Target, a pirin family protein from Alcaligenes: MKKVASILNPCPSLGGDDGLAARTLFSHQDHADRHSPFLRLNYAAPTHYSPHSRRHKVHGSAQRGFETVTLVYQGELEYRDSTGQSGILEPGDVHWLSAASGLLYQVRHSEQFARQGGPWEMVQLWVNLPARAKSQAPSQQHLSKTQIPVRALPDESGTIRVIAGQYQEQPGAAHHHSPLLLWDIQIKAGHQACFQVPEGWNSSLLVLNGAVQVNQQTLARPSQVVLLEQEGQHIALEAHNDTRLLLLGGEPINEPVQAYGPFVMNTQQEITQALDDFDQGRFGCLG

Starting design, a 65-residue helical minibinder: RRELFEKFRKFLREYDDDLQEELQALLKDFKKPGDREEFLKEFRRLFKIYGVDDEVLEEFEEILR

Co-folded model of the target and the binder:
Amino acid sequence: MKKVASILNPCPSLGGDDGLAARTLFSHQDHADRHSPFLRLNYAAPTHYSPHSRRHKVHGSAQRGFETVTLVYQGELEYRDSTGQSGILEPGDVHWLSAASGLLYQVRHSEQFARQGGPWEMVQLWVNLPARAKSQAPSQQHLSKTQIPVRALPDESGTIRVIAGQYQEQPGAAHHHSPLLLWDIQIKAGHQACFQVPEGWNSSLLVLNGAVQVNQQTLARPSQVVLLEQEGQHIALEAHNDTRLLLLGGEPINEPVQAYGPFVMNTQQEITQALDDFDQGRFGCLG
Amino acid sequence: RRELFEKFRKFLREYDDDLQEELQALLKDFKKPGDREEFLKEFRRLFKIYGVDDEVLEEFEEILR
Repeated sequence: MKKVASILNPCPSLGGDDGLAARTLFSHQDHADRHSPFLRLNYAAPTHYSPHSRRHKVHGSAQRGFETVTLVYQGELEYRDSTGQSGILEPGDVHWLSAASGLLYQVRHSEQFARQGGPWEMVQLWVNLPARAKSQAPSQQHLSKTQIPVRALPDESGTIRVIAGQYQEQPGAAHHHSPLLLWDIQIKAGHQACFQVPEGWNSSLLVLNGAVQVNQQTLARPSQVVLLEQEGQHIALEAHNDTRLLLLGGEPINEPVQAYGPFVMNTQQEITQALDDFDQGRFGCLG
Repeated sequence: RRELFEKFRKFLREYDDDLQEELQALLKDFKKPGDREEFLKEFRRLFKIYGVDDEVLEEFEEILR
């Protein structure tokens, strides 16, 4: 059984804790080896936006060397990149962007969401690439809700959306460059569910709603991340309320991490090259 | 100075936490004597990497000078 190592809470923002912006739960700047292959997890907990004329920029930057996964739970967003790709993500959709050799990327509230207002909830996850994949051409996967496999959990205890990796015999919707899983799990109040994550993998879970007892050790609540030890294979969850959570698991990438903002490489020389390439306009243009 | 802090706070609410972390680290170095032009170069680069509009960037640059 993978023991609970720690509980992570949202970081305070400079503007205070008003709940309007995504909050960082972990980043590669704090013990990157504990989260590999994951680099950063940001969560915008449920909030309400009034109708507004200016479309809010959710995220945008030049990026190199890693992947950005965007999960929309409530609201609607629009993405665009310098390769000419764009799209709209609705609740339940996932966008998996591989920056790899580099591109410009922007995510905003959709025009419709800005006009109507409403509830907003989303997750943004950074996933590192192995060195061999950091020089590949950028790519993206727009995974609609209907493309993501859903399986029932045993004993009618809930459901699992298999975004990436594999659940039993069910492969996930996303392609990825290192061994990992990303499971969106719902467990009914009063039920238990058990999951297996390989021995030696890093794993963590983010509670989006409800309350769950993890490995009979600790109770986790919305916006908390439970970080697990690498030793063991089993994760036992007991839902005290109807619970939704996101389970991250992955084999550590045992390669150096060197970063400057959204450039995540293996060496300082590669970071210097990324900065020069950016200054020379080699990341393209947003249309 | 109060106008700068208010614009800084308002601007950061419109962007994610990773830009906030990078900007905080850069602002620590703003206190170093003799590094003002290098700081402004790094500041401009960071904001451009994160896609800050040129008009907003120019406004902050004028306040920082």

The site combines a loop around the target's Leu14, a strand surface bearing Arg40, Asn42, Gln124 and Trp126, the stretch from His56 to Ala62, and a hydrophobic patch of Tyr260, Pro262, Phe263 and Phe278. All structures and changes in binding here are computed, not measured. Each trial edits the best design so far, the reference. Edited residues are the binder's, and the partners they touch are the target's.

## Trial 1

Glutamine goes in place of Arg9, histidine in place of Leu12 and lysine in place of Glu21. The originals lie against Gly15, pack on Leu14 and form a salt bridge with Arg40, respectively. The predicted consequence for complex formation is no difference. Gln9 hydrogen-bonds to the Gly15 backbone, His12 meets Ala21, and Lys21 pairs with Asp30, so new contacts may simply offset old ones.

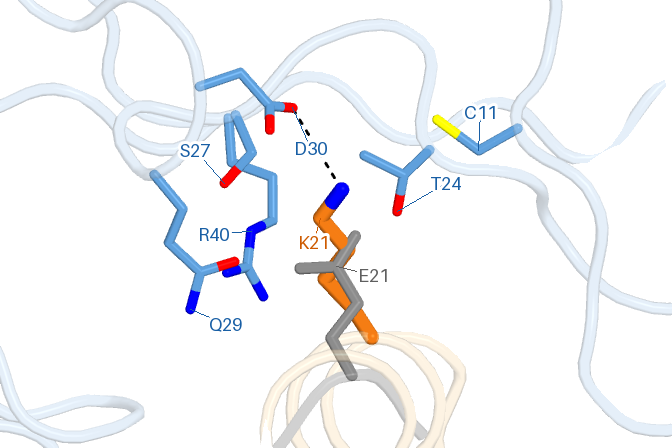
Lysine in place of Glu21 near the target's Thr24, Asp30 and Arg40, with the old side chain gray, the new orange and target residues blue. The close-ups each come from a single predicted structure, whose polar contacts are dashed; a bond that most other predictions lack is treated as absent in the text.

## Trial 2

Next come alanine in place of Leu12, which packs on Leu14, and serine in place of Asp16, which hydrogen-bonds to His59. Relative to the reference, predicted binding is about the same. Both smaller residues only graze the target, suggesting that neither original contact is essential here.

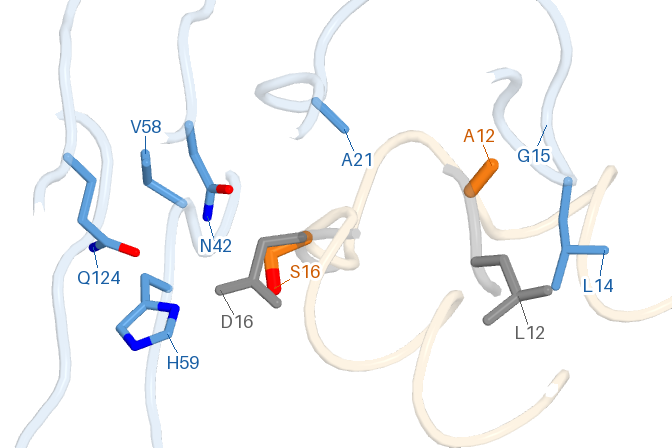
Alanine in place of Leu12 and serine in place of Asp16, with the target's Leu14, Gly15, Val58 and His59.

## Trial 3

Methionine goes in place of Tyr15, which has no stable contact, and serine in place of Ile49, which sits in the hydrophobic patch and shares a backbone hydrogen bond with Ala62. Predicted affinity declines steeply, and the binder cannot be placed reliably. The likely cause is a small polar side chain where several rings need covering, though Met15 may contribute.

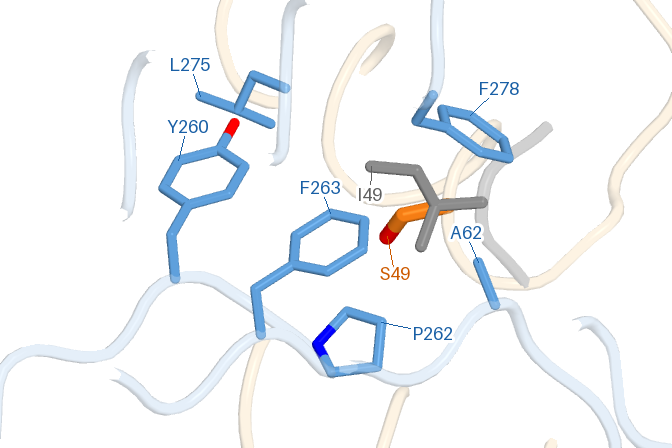
Serine in place of Ile49, with the target's Tyr260, Pro262, Phe263 and Phe278.

## Trial 4

The edits are valine in place of Arg13, glutamate in place of Asp18 and leucine in place of Lys48. Arg13 brushes Gly15 and His56, Asp18 rests on Arg40 and Trp126, and Lys48 on Phe278. Modelled complex formation is essentially unchanged. Glu18 adds a salt bridge to Arg40 and a hydrogen bond to Asn42, and Leu48 keeps Phe278. Contacts lost to Leu14 and Gln29 may cancel any benefit.

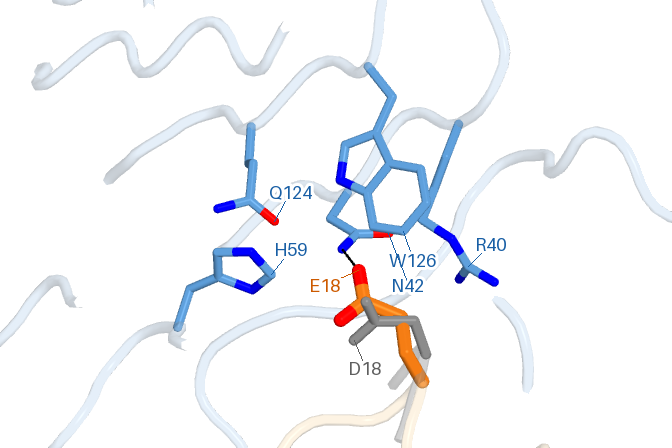
Glutamate in place of Asp18, with the target's Arg40, Asn42 and Trp126.

## Trial 5

Asparagine goes in place of Asp18, against Arg40 and Trp126, and phenylalanine in place of Tyr50, against Ser61 and Pro262. This design is predicted to bind better and becomes the reference. Asn18 hydrogen-bonds to Arg40, Asn42 and Gln124, while Phe50 keeps the tyrosine's contacts, including a backbone bond to Lys57. An amide both donates and accepts hydrogen bonds, which plausibly suits these partners, but neither edit is tested alone.

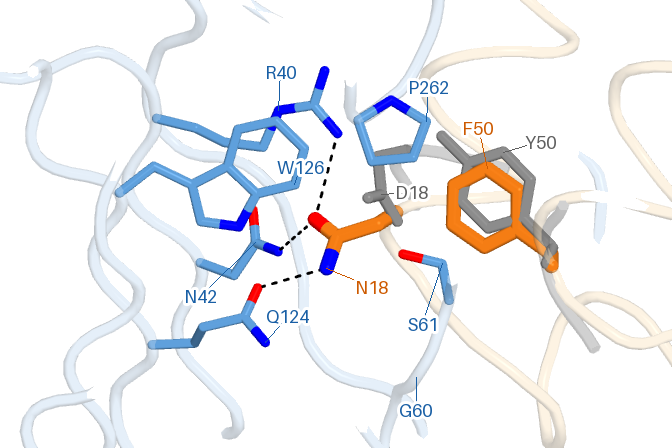
Asparagine in place of Asp18 and phenylalanine in place of Tyr50, with the target's Arg40, Asn42, Gln124 and Pro262.

## Trial 6

Here we have arginine in place of Glu14, proline in place of Asp16 and isoleucine in place of Leu27. Glu14 skims Arg54, His56 and Lys57, Asp16 now engages His59 and the Gly60 backbone, and Leu27 has no regular partner. Computed affinity falls below the reference. Pro16 loses the Gly60 bond, and Asn18 its bond to Arg40. Proline may constrain the binder's loop awkwardly, and arginine may be unwelcome near basic residues.

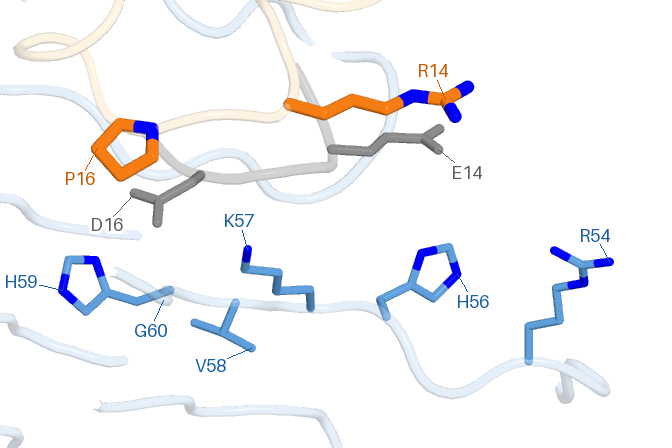
Arginine in place of Glu14 and proline in place of Asp16, with the target's Arg54, Lys57, His59 and Gly60.

## Trial 7

Leucine goes in place of Asp16, beside His59 and Gly60, and isoleucine in place of Gln20, which hydrogen-bonds to Ser13 and the backbone of Leu14 and Gly15. The prediction is a large loss in complex formation. The binder shifts, Leu16 finds no lasting partner, and Ile20 keeps only packing on Leu14. Removing both sets of polar contacts together may loosen this region.

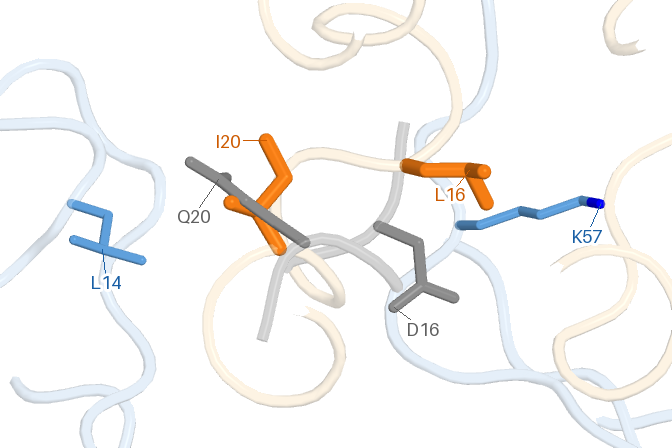
Leucine in place of Asp16 and isoleucine in place of Gln20 near the target's Leu14 and Lys57, with the old binder laid onto the new pose.

## Trial 8

The edits are asparagine in place of Tyr15, lightly touching Lys57 through His59, and leucine in place of Phe50, on Ser61 and Pro262. Predicted binding is weaker than the reference's. The binder moves, and Leu50 keeps the backbone bond to Lys57 but loses the packing. A flat ring probably fits against proline better, although the binder's Tyr15 ring is also gone.

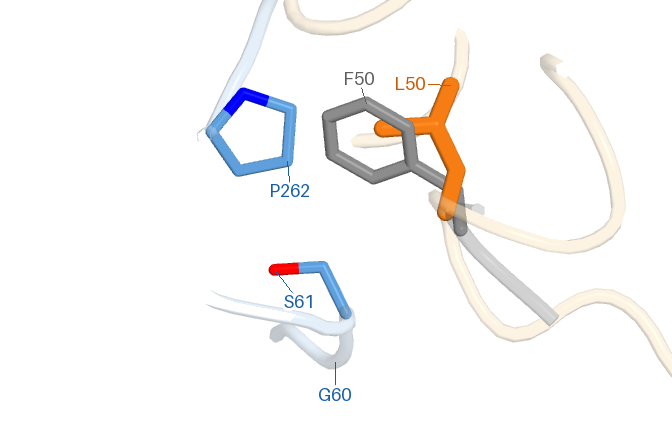
Leucine in place of Phe50, with the target's Gly60, Ser61 and Pro262.

## Trial 9

Glutamate goes in place of both Asp17 and Gln24, and methionine in place of Glu42. Asp17 rests on Ala22, Gln24 on Leu14 with a bond to the Pro12 backbone, and Glu42 hydrogen-bonds to and packs on Tyr260. Modelled affinity declines. Glu17 makes only glancing contacts, Glu24 disengages, and Met42 retains just a backbone bond to Tyr260. The cost may be spread across all three.

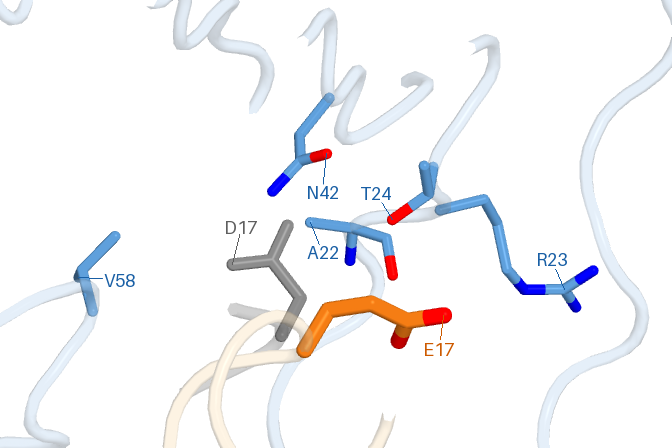
Glutamate in place of Asp17, with the target's Ala22, Arg23, Thr24 and Asn42.

## Trial 10

This trial puts lysine in place of Glu22, arginine in place of Glu42 and leucine in place of Phe50. Glu22 bonds to Gln29 and pairs with Arg40, Glu42 holds Tyr260, and Phe50 covers Ser61 and Pro262. Complex formation is predicted to suffer heavily. In a shifted pose, Lys22 loses both polar partners, Arg42 loses contact, and Leu50 keeps only Pro262. The drop exceeds that of the earlier Leu50 design, hinting that the charge reversals add harm.

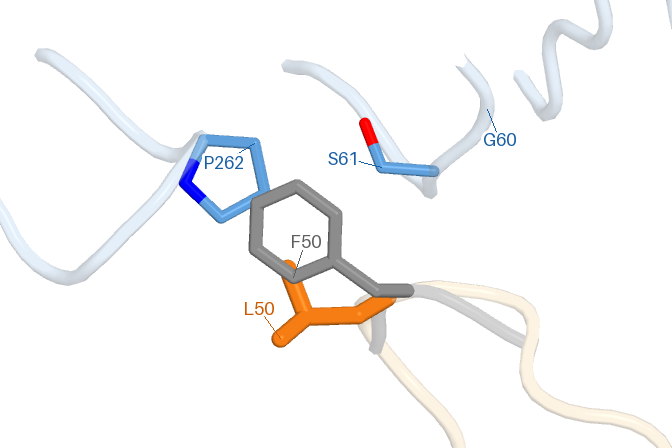
Leucine in place of Phe50, beside the target's Ser61 and Pro262.

## Trial 11

Proline goes in place of Glu14, alanine in place of Leu46 and arginine in place of Phe50. Glu14 is loosely near His56 and Leu46 near Tyr260, while Phe50 packs on Ser61 and Pro262. The design is expected to bind less well than the reference. The binder is displaced, and Arg50 hardly reaches its predecessor's partners. Losing the ring may be responsible, but proline could also disturb the first helix.

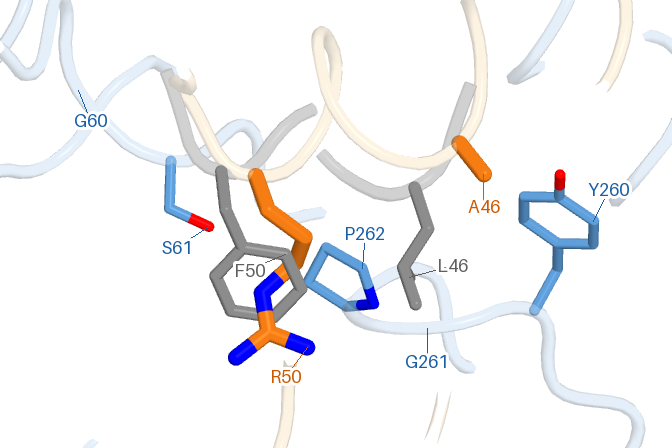
Arginine in place of Phe50 and alanine in place of Leu46, with the target's Ser61, Tyr260 and Pro262.

## Trial 12

Now leucine goes in place of Glu22, partner to Gln29 and Arg40, and serine in place of Phe50, on Ser61 and Pro262. Predicted affinity drops sharply. Leu22 retains only packing on Gly261, and Ser50 only the backbone bond to Lys57. Of the designs lacking the ring, those also lacking Glu22 fare worst, which suggests its polar contacts matter.

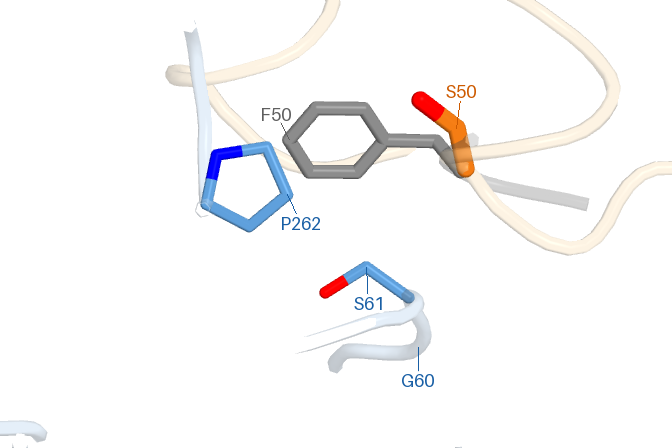
Serine in place of Phe50, with the target's Gly60, Ser61 and Pro262.

## Trial 13

Tyrosine goes in place of both Gln20 and Arg45, and alanine in place of Gln24. The glutamines hydrogen-bond to the Leu14 loop, and Arg45 lies on Tyr260 and Leu275. The computed effect on complex formation is negligible. Tyr20 and Ala24 pack on Leu14 without those bonds, while Tyr45 adds contacts with Phe278 and Asp279. Either the glutamines' bonds are dispensable or Tyr45 compensates.

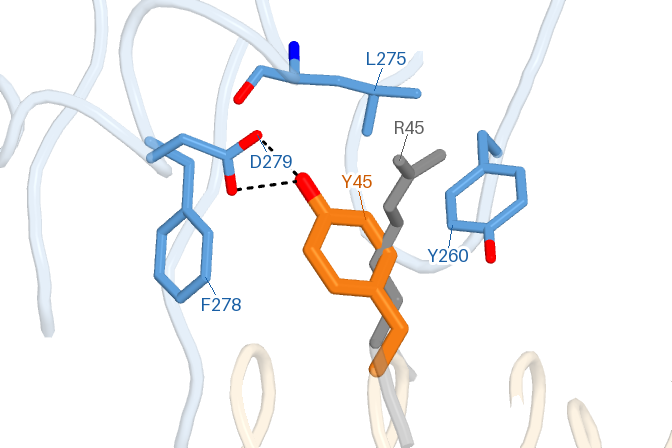
Tyrosine in place of Arg45, with the target's Tyr260, Leu275, Phe278 and Asp279.

## Trial 14

The edits are tyrosine in place of Arg9, valine in place of Leu12 and methionine in place of Glu21. Arg9 meets Gly15, Leu12 now scarcely reaches Leu14, and Glu21 bonds to Ser27 and lies against Arg40. Predicted binding is stronger, and this becomes the reference. Tyr9 and Val12 both pack on Leu14, and Met21 on Thr24 and Arg40. Better nonpolar packing is a reasonable explanation, though the credit cannot be divided.

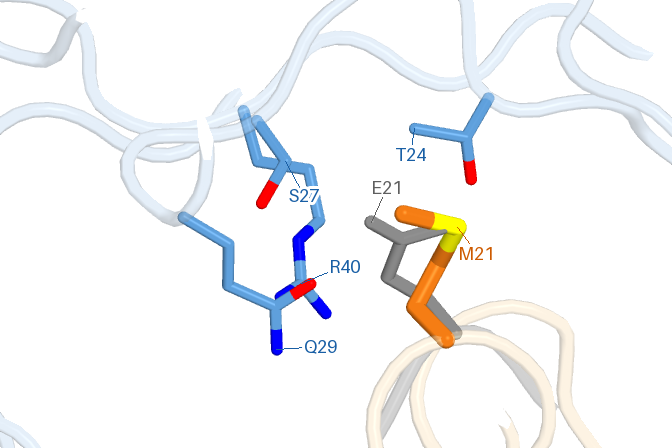
Methionine in place of Glu21, with the target's Thr24, Ser27 and Arg40.

## Trial 15

Lysine goes in place of Glu14, whose backbone bonds to His56, and proline in place of Asn18, which bonds to Arg40, Asn42 and Gln124. Computed affinity falls far below the reference. The binder shifts, Lys14 meets the target's Asp18, and Pro18 touches Arg40 and Trp126 without hydrogen bonding. Losing the amide's network is the likeliest cause, though lysine may add to it.

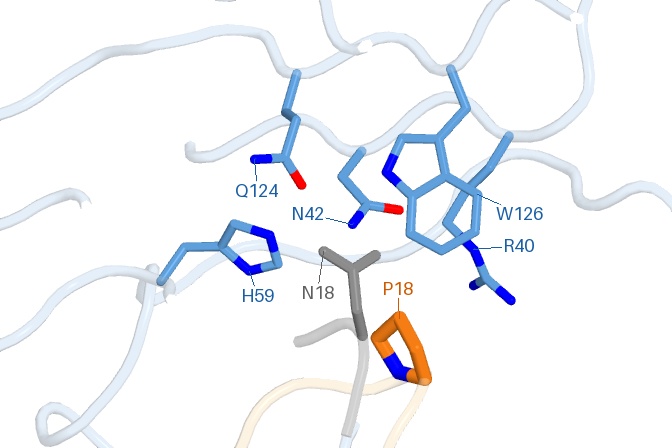
Proline in place of Asn18, with the target's Arg40, Asn42, Gln124 and Trp126.

## Trial 16

Glutamate goes in place of Met21, which packs on Thr24 and Arg40. Leucine in place of Gly51 and glutamate in place of Asp53 alter loop residues with no persistent contacts. The predicted result is a loss in complex formation. Glu21 trades the packing for Ser27 and Gln29, Leu51 reaches Gly60, Ser61 and Leu104, and Glu53 stays unengaged. This fits a preference for methionine, but replacing glycine may also strain the loop.

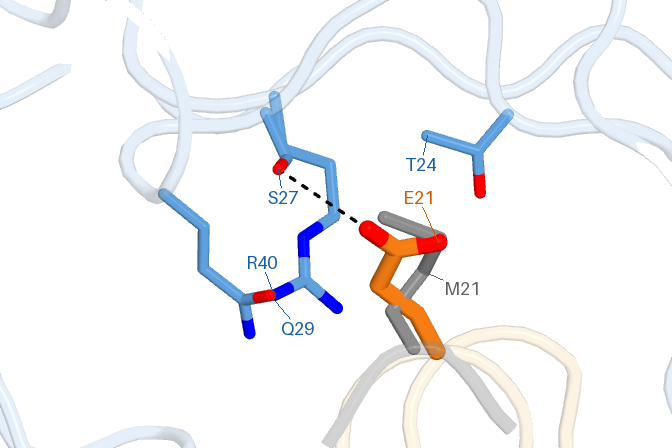
Glutamate in place of Met21, with the target's Thr24, Ser27, Gln29 and Arg40.

## The final design

The best design comes from trial 14 and carries Asn18 and Phe50 from trial 5, plus Tyr9, Val12 and Met21. Its interface is confidently modelled, and it is predicted to bind far better than the start.

Final sequence: RRELFEKFYKFVREYDDNLQMELQALLKDFKKPGDREEFLKEFRRLFKIFGVDDEVLEEFEEILR

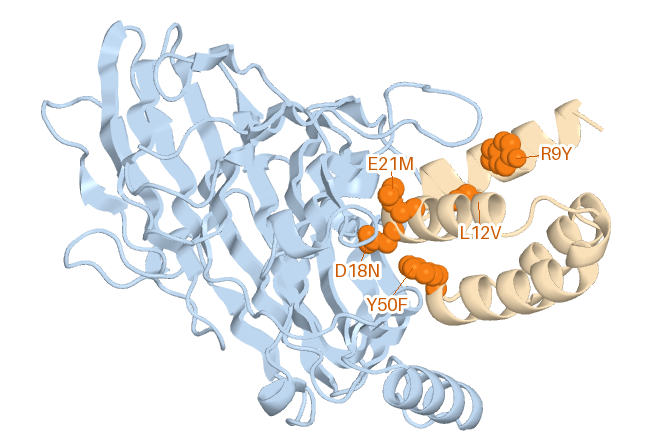
The final complex, target pale blue and binder pale orange, with side chains that differ from the start as orange spheres.

The predictions favor a hydrophobic Ile49 in the target's aromatic patch and a ring at binder position 50 against Pro262. On the strand surface, they favor an amide at binder position 18 for Arg40, Asn42 and Gln124, an acid at 22 for Arg40 and Gln29, and methionine at 21. Packing from positions 9 and 12 suits the target's Leu14, as Glu42 does its Tyr260. Binder positions 45 and 48 appear tolerant, and 16 seems to prefer a small polar residue. With the caveat that every edit came in company, the predictions argue against serine at 49, non-aromatic residues at 50, losing the acid at 22, and proline at 14, 16 or 18.